The target is Gp24, a protein from Klebsiella pneumoniae. Its binding site consists mostly of β-strands and their connecting loops, offering backbone for strand pairing, hydrophobic patches and scattered charges.

Target sequence: MMPADQSPSSGWSTLVGLQTQNAANNNNWPTAITINEAALGARGAWKKFTGTLRVATGHTRGVFWVSTRGSTGSGTPGYDLYIDDVVVTDITDAKEAQDSANANASALTILTSRVTNVEGQVTSRASQLSSLTSCE

Starting design, a 70-residue minibinder: EKTYRFRFKIKLSPKSGLIRAFIDFSPDSKDYKIEIYDSKGNKIEVKKLLSGLELSENALIKLEISLEKQ

The two are predicted to dock like this:
């Protein structure tokens, strides 16, 4: 049974994730979003939730799922849930681009320090030259 | 970068244990199937069934969803 079907420790919980499969039809059940009852807010209000998950090595298929379950002995929560506006995005390339941009920013900081040091050296050498030209 | 976006409205009534919805999207069409199962494994709502999402191994996947409590 998928791990996301386990009862929460208290109250009601809604989990959102993917069922992923490899070529051998082994299943993983990564969860991207865990939603406690309090996060749902007032009746009649739409709330947007986001989260991420990592696809396991060898897995190339996925089926979106949402699972709502109460704690053991909780009965019912007294409400219904409506689900809409599902978006599934592979953000691997965007993450790699951000990591590269961050690395470039770090390298620029280092280069700026080196340039500042060189500028200081040039100023020092200019002062030395001025002292030499004032020697009699 | 692959993005699947779907708008549909599904009602879940979590009255006794697990309520689970599997939403199988086809990247080649707007057709999709929504299957809802109770805690005993009985199918309680059926829409057109389609093949699952195409994924890259080791990918970082972002999921977004909207929920309304009624």
């Amino acid at each position: 049974m998928m791990p996301a079907d386990q009862s929460p420790s208290s109250g009601w919980s809604t989990l959102v994730g993917l069922q992923t499969q490899n070529a051998a039809n082994n299943n993983n059940w990564p969860t991207a979003i865990t939603i406690n009852e309090a996060a749902l807010g007032a009746r009649g209000a739409w709330k947007k939730f986001t989260g991420t998950l990592r696809v396991a090595t060898g897995h190339t298929r996925g089926v979106f799922w949402v699972s709502t379950r109460g704690s053991t002995g909780s009965g019912t929560p007294g409400y219904d849930l409506y689900i809409d506006d599902v978006v599934v995005t592979d953000i691997t390339d965007a993450k790699e681009a951000q990591d590269s941009a961050n690395a470039n920013a770090s390298a620029l900081t280092i280069l700026t320090s080196r340039v500042t040091n060189v500028e200081g050296q040039v100023t020092s050498r200019a002062s030395q030259l001025s002292s030499l030209t004032s020697c009699e | 970068e692959k993005t699947y976006r779907f708008r549909f409205k599904i009602k879940l009534s979590p009255k006794s244990g697990l309520i689970r919805a599997f939403i199988d999207f086809s990247p080649d069409s707007k057709d999709y199937k929504i299957e809802i199962y109770d805690s005993k494994g009985n199918k309680i709502e059926v829409k057109k069934l389609l093949s699952g999402l195409e994924l890259s191994e080791n990918a970082l996947i972002k999921l977004e969803i909207s929920l309304e409590k009624q």

None of these binders has been made or tested; all structures and binding effects are predictions. Each design makes replacements in the running best, initially the starting design, and is compared with it.

## Design 1

How would you characterise the effect of F6K and L12Y on binding?

Result: Favourable; predicted binding improves. The binder's Lys6, in its first strand, keeps the backbone hydrogen bond to target Val86. In the following loop, Tyr12 retains leucine's contact with target Ile83, adds Val66, Thr68 and Leu81, and hydrogen-bonds to the Thr68 backbone. The broader contact may help, though neither replacement is tested alone. Both are carried forward.

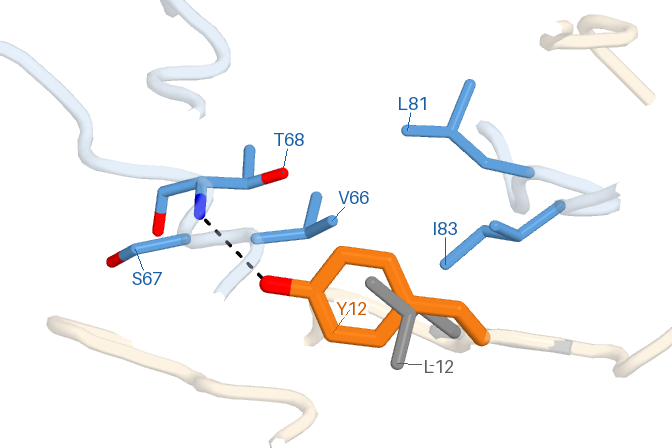
L12Y near target Val66, Thr68, Leu81 and Ile83, with the old side chain gray, the new one orange and target residues blue. Throughout, dashed lines are the polar contacts of just the one model drawn; the discussion ignores those that don't recur across predictions.

## Design 2

Is binding preserved, improved or reduced following Y37H, E64L and E68F?

Result: Greatly reduced in the prediction, with no reliable bound arrangement. The binder's Tyr37 had no consistent target contact, but in its last strand Glu64 formed a salt bridge with target Lys48 and Glu68 hydrogen-bonded to target Trp46. Hydrophobic side chains can do neither, although the cause remains uncertain. The running best stays.

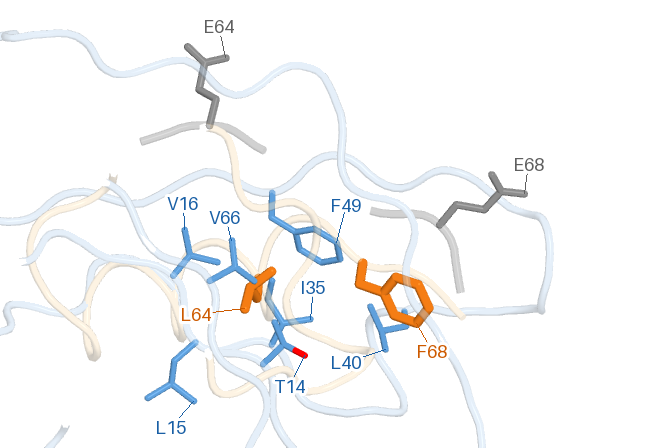
E64L and E68F overlaid on the earlier pose, near target Val16, Ile35, Leu40 and Phe49.

## Design 3

What verdict would you give Y12L, K30D and E68L?

Result: Neutral; predicted binding is about flat. The binder's Leu12 touches less of the target than tyrosine did, and its position 30 remains off the interface. Leu68 loses the hydrogen bond to target Trp46 but still lies against Gly44, Ala45, Trp46 and Tyr82, suggesting that bond is dispensable. Nothing is carried forward.

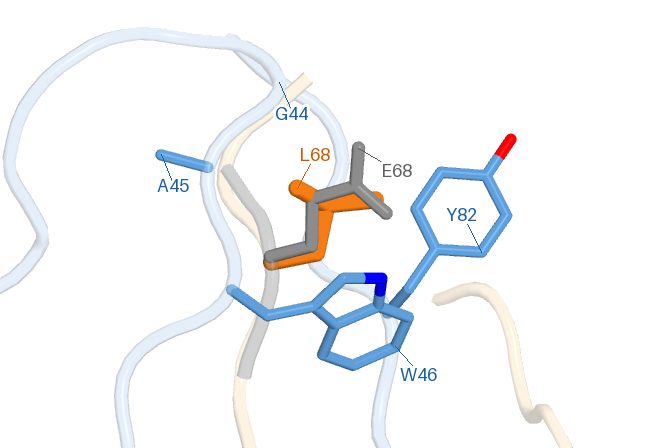
E68L beside target Gly44, Ala45, Trp46 and Tyr82.

## Design 4

How would you describe the effect of Y12L, E64K and S66I?

Result: Neutral; modelled binding is essentially unaltered. Reversing the charge at binder position 64 trades a salt bridge with target Lys48 for one with Asp85, so either charge can find a partner. The binder's Ile66 extends serine's contact with target Trp46 to Lys48, Asp84 and Asp85, while Leu12 again covers less than tyrosine. The running best is unchanged.

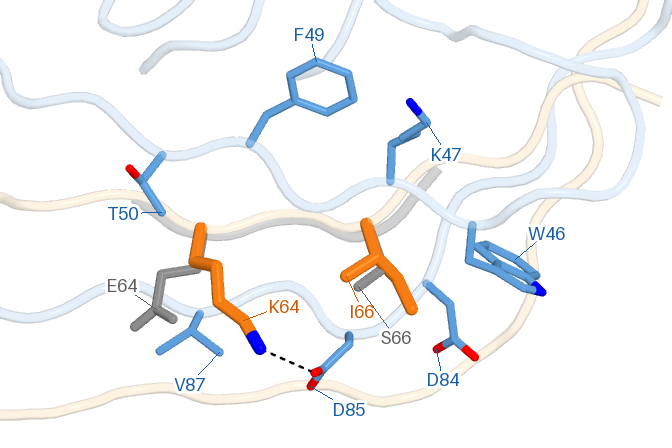
E64K and S66I near target Trp46, Thr50, Asp84, Asp85 and Val87.

## Design 5

Do E1Y, L55W, N58E and K62L preserve, improve or reduce binding?

Result: Predicted binding is sharply reduced, and the binder cannot be placed with confidence. Its loop residue Leu55 nestled among target Leu18, Thr20, Val55 and Arg61, where tryptophan may be too large. Its Asn58 hydrogen-bonded to target Thr57, Glu1 touched target Thr89, and Lys62 touched target Thr50 and Ile91. Any of the replacements could contribute, and none is kept.

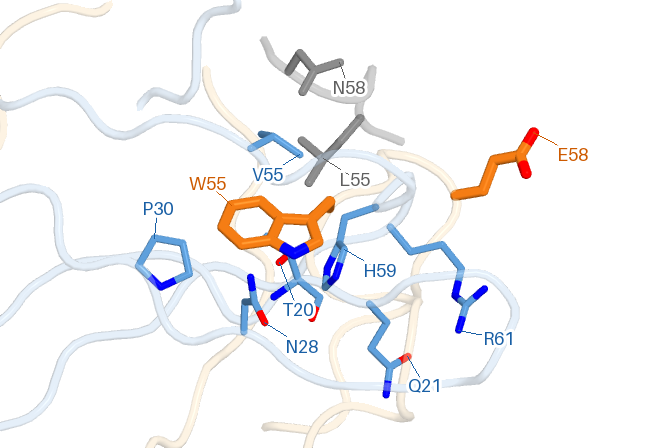
L55W and N58E overlaid on the earlier pose, near target Thr20, Val55, His59 and Arg61.

## Design 6

What is your verdict on Y12I and S13K?

Result: Neutral; computed binding is about level. The binder's Ile12 keeps target Leu81 and Ile83 but loses Val66 and Thr68. Next door, Lys13 turns serine's hydrogen bond with target Asp80 into a salt bridge. The changes may offset each other, or both may matter little. The running best stands.

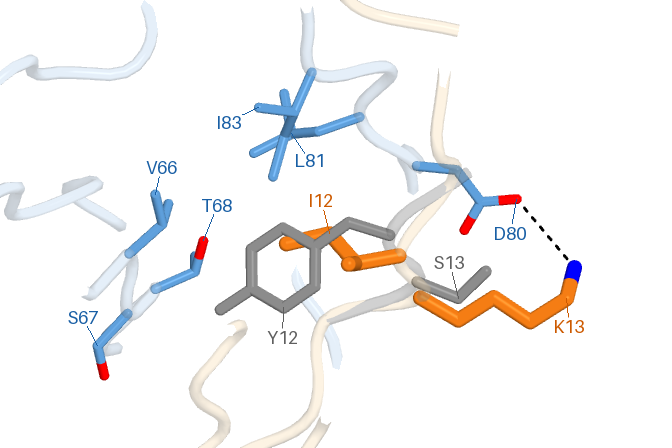
Y12I and S13K near target Val66, Thr68, Asp80, Leu81 and Ile83.

## Design 7

How would you characterise the effect of F8K, I19T, E68L and Q70N?

Result: Favourable; binding is predicted to improve. The binder's Lys8 gives up phenylalanine's contacts with target Ile83 and Val86, and Thr19 loses a backbone bond to target Ser67. Its Leu68 drops the hydrogen bond to target Trp46, while the shorter Asn70 loses side-chain contact with target Asp80 but keeps its backbone bonds. These local losses do not explain the gain. All four replacements are carried forward.

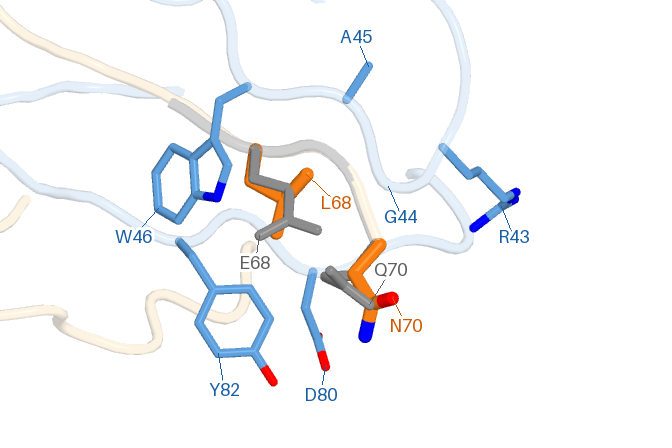
E68L and Q70N beside target Arg43, Trp46, Asp80 and Tyr82.

## Design 8

Is binding preserved, improved or reduced following K11E, Y12R, L53A and A59N?

Result: Strongly reduced in the prediction. The binder's Lys11 formed a salt bridge with target Asp80; Glu11, sharing that residue's charge, loses contact. Its Arg12 pairs with Asp80 instead, abandoning the target's hydrophobic Val66, Leu81 and Ile83. The small Ala53 loses leucine's hold on target Gly62, Val63 and Val88. Lost hydrophobic contact plausibly outweighs a new hydrogen bond from binder Asn59 to target Asp90. The design is set aside.

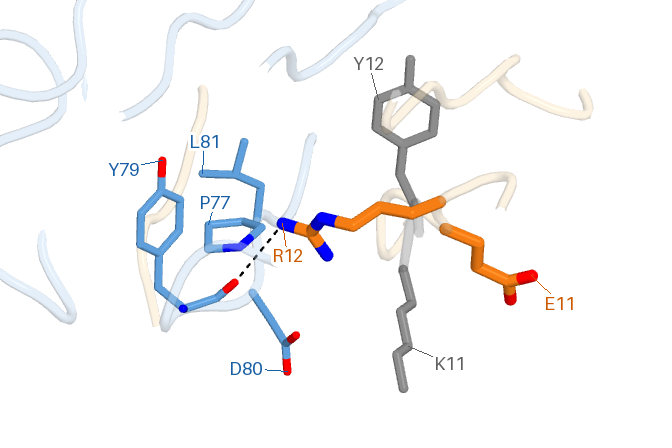
K11E and Y12R near target Pro77, Tyr79, Asp80 and Leu81, with the old binder overlaid on the new pose.

## Design 9

What verdict would you give R5M, Y12S and S66W?

Result: Unfavourable; predicted binding goes down. The binder's Met5 loses arginine's salt bridge with target Asp85, and Ser12 retains only its backbone bond to target Leu81, probably being too small to cover the hydrophobic patch. Binder Trp66 spreads across target Trp46, Lys47, Lys48, Asp84 and Asp85, but its added contact does not rescue the combination. The running best stays.

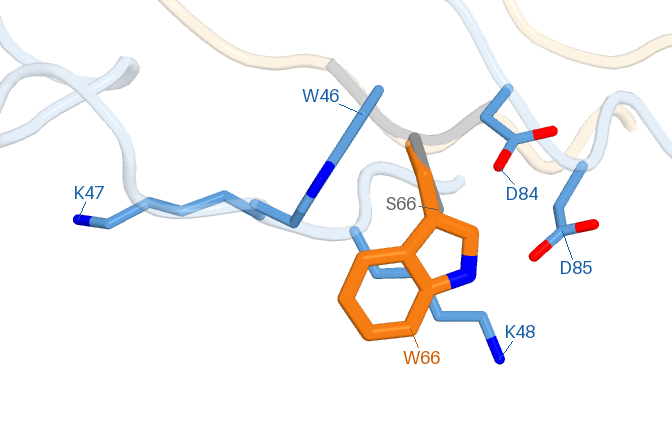
S66W beside target Trp46, Lys47, Lys48, Asp84 and Asp85.

## Design 10

How would you describe the effect of K2Y, E64Y and S66M?

Result: Very unfavourable; predicted binding suffers, and no dependable complex emerges. The binder's Lys2 and Ser66 formed backbone bonds with target Asp90 and Asp84 respectively. As in Design 2, binder position 64 loses its charge, so it cannot form a salt bridge with target Lys48. That shared feature is suggestive but never isolated. Nothing is kept.

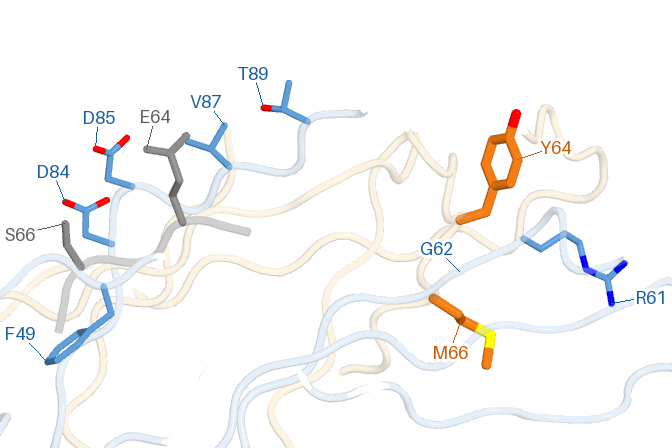
E64Y and S66M overlaid on the earlier pose, near target Phe49, Asp84, Asp85 and Val87.

## Design 11

Do Y12L, L50I and G52E preserve, improve or reduce binding?

Result: Predicted binding is improved. The binder's Leu12 sheds tyrosine's hydrogen bonds to target Val66 and Thr68 but still touches Ile83. In another binder loop, Ile50 grazes target Val63, and Glu52 forms a salt bridge with target Arg61 that glycine could not. Since Y12L also appeared in neutral designs, this charge pair is a plausible, unproven source of the gain. All three are carried forward.

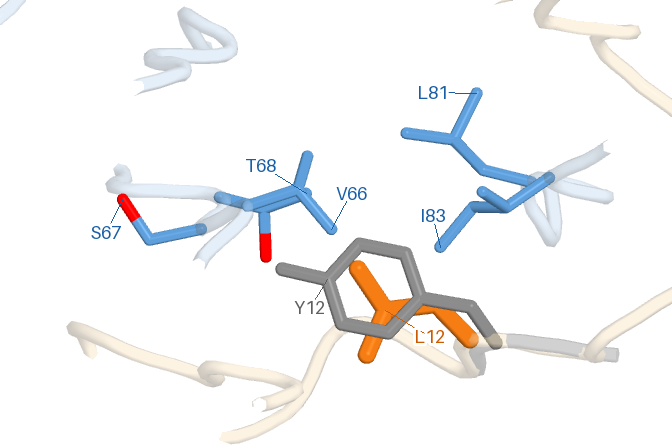
Y12L near target Val66, Thr68, Leu81 and Ile83.

## Design 12

What is your verdict on R5E, I10R and D38V?

Result: Neutral; modelled binding is roughly flat. The binder's Glu5 still touches target Val87, Arg10 keeps the backbone bond to target Ile83, and position 38 stays clear of the target. Binder Arg7 gains a salt bridge with target Asp85, perhaps compensating for the charge reversal nearby. The running best is unchanged.

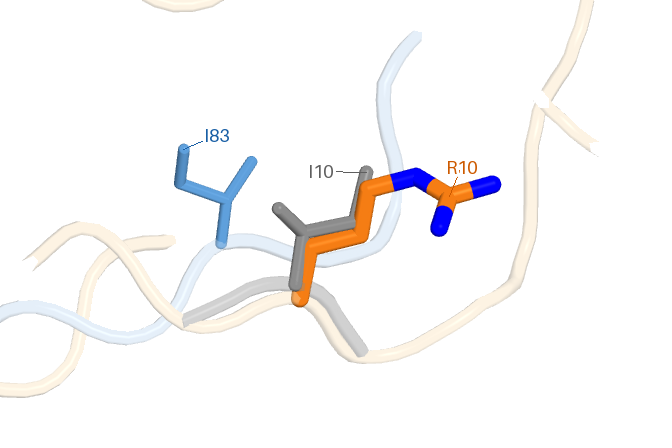
I10R beside target Ile83.

## Design 13

How would you characterise the effect of R20Y and L68E?

Result: Neutral; predicted binding hardly changes. In the binder's second strand, Tyr20 covers target Met2, Trp29, Trp65 and Ser67 as arginine did, exchanging a salt bridge with Asp5 for a hydrogen bond to Arg69. Binder Glu68 loses leucine's side-chain contact with target Tyr82 but keeps the backbone bond. Both positions appear tolerant, and neither replacement is kept.

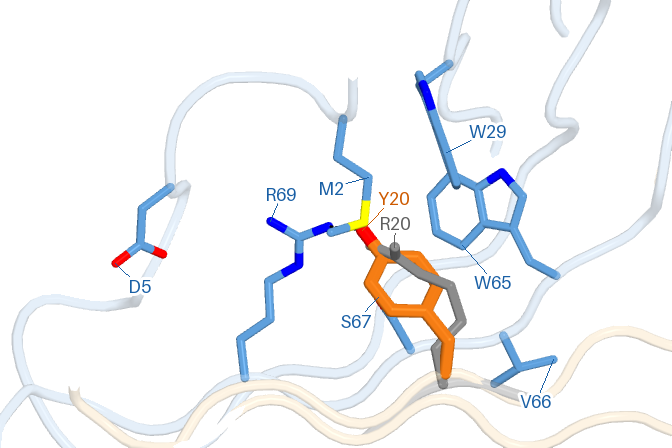
R20Y among target Met2, Asp5, Trp29, Trp65, Ser67 and Arg69.

## Design 14

Is binding preserved, improved or reduced following S13P, D24G and K30D?

Result: Improved, according to the prediction. The binder's Pro13 loses serine's hydrogen bond to target Asp80, and none of the new residues consistently touches the target. Neighbouring binder Leu12 shifts from target Ile83 to Thr68 and Leu81. Proline may stiffen the loop in a useful shape, but the contacts leave the gain unexplained. All three are carried forward.

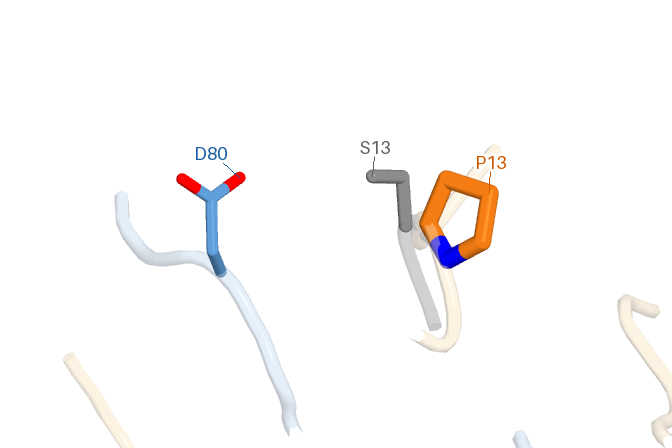
S13P near target Asp80.

## Design 15

What verdict would you give F25E and L53I?

Result: Very unfavourable; predicted binding falls steeply. The binder's loop residue Phe25 lay against target Phe64, Val86 and Val88, and Glu25 loses all of this. Binder Ile53 keeps leucine's contacts with target Gly62 and Val88 and adds Leu18. Putting a charge in place of a ring on a hydrophobic patch is therefore the likelier cause. The running best stands.

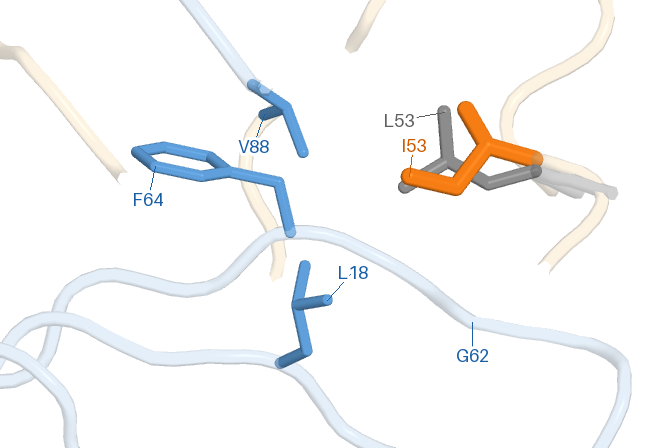
L53I near target Leu18, Gly62, Phe64 and Val88.

## Design 16

How would you describe the effect of L18I, L55R and I61L?

Result: Very unfavourable; predicted binding suffers and the binder shifts. Its Arg55 leaves the pocket around target Leu18, Thr20 and Val55 to pair with Asp90 and Asp93, suggesting that the pocket suits a compact hydrophobic residue. Binder Ile18 moves from target Arg69 to Ser7, while Leu61 keeps isoleucine's contacts and adds target Val88. The binder's first strand also loses backbone bonds to target Val88 and Asp90. Nothing is carried forward.

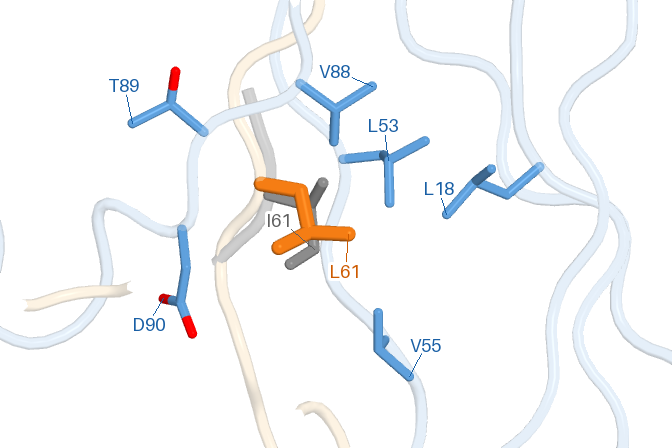
I61L among target Leu18, Leu53, Val55, Val88 and Asp90.

## What the predictions favor

Design 14 is the overall best, with a confidently modelled interface and far better predicted binding than the start. It carries F6K, F8K, S13P, I19T, D24G, K30D, L50I, G52E, E68L and Q70N, with position 12 back to leucine.

Final sequence: EKTYRKRKKIKLPPKSGLTRAFIGFSPDSDDYKIEIYDSKGNKIEVKKLISELELSENALIKLEISLLKN

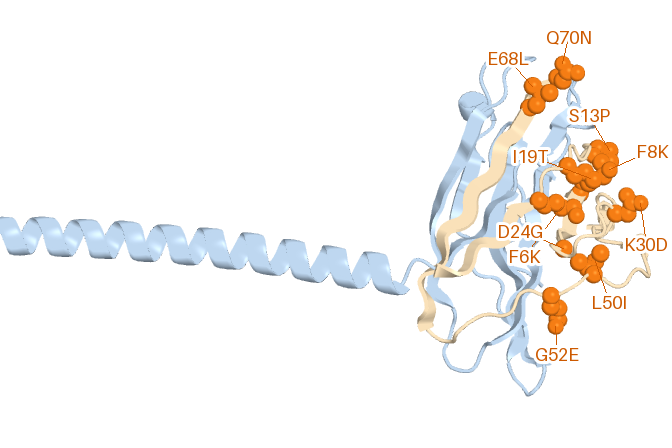
The final complex, with the target pale blue, the binder pale orange and side chains that differ from the start as orange spheres.

The predictions favor extensive backbone pairing. Binder residues 2–12 follow target Leu81 to Asp90, residues 19–23 follow target Phe64 to Thr68, and the last strand runs between target segments Gly44 to Val55 and Asp80 to Ile91.

They also favor hydrophobic side chains at key binder positions: phenylalanine at 25 against target Phe64, Val86 and Val88, leucine at 53 near target Val88, leucine at 55 in the pocket by target Thr20 and Val55, and leucine, isoleucine or tyrosine at 12 near target Leu81. The unvaried binder residues Phe22, Leu63, Ile65 and Leu67 supply further hydrophobic contact. Favored charge pairs are binder Lys11 with target Asp80, binder Glu52 with target Arg61, and either charge at binder position 64, between target Lys48 and Asp85. Binder positions 10 and 20 appear more forgiving, and 68 accepts leucine or glutamate.

The replacements to avoid are those that put charges at binder positions 12, 25 or 55, shrink 12 or 53 to a very small side chain, enlarge 55, make 11 acidic or leave 64 uncharged. Each was tried only alongside other replacements, so these cautions are inferences from the predictions.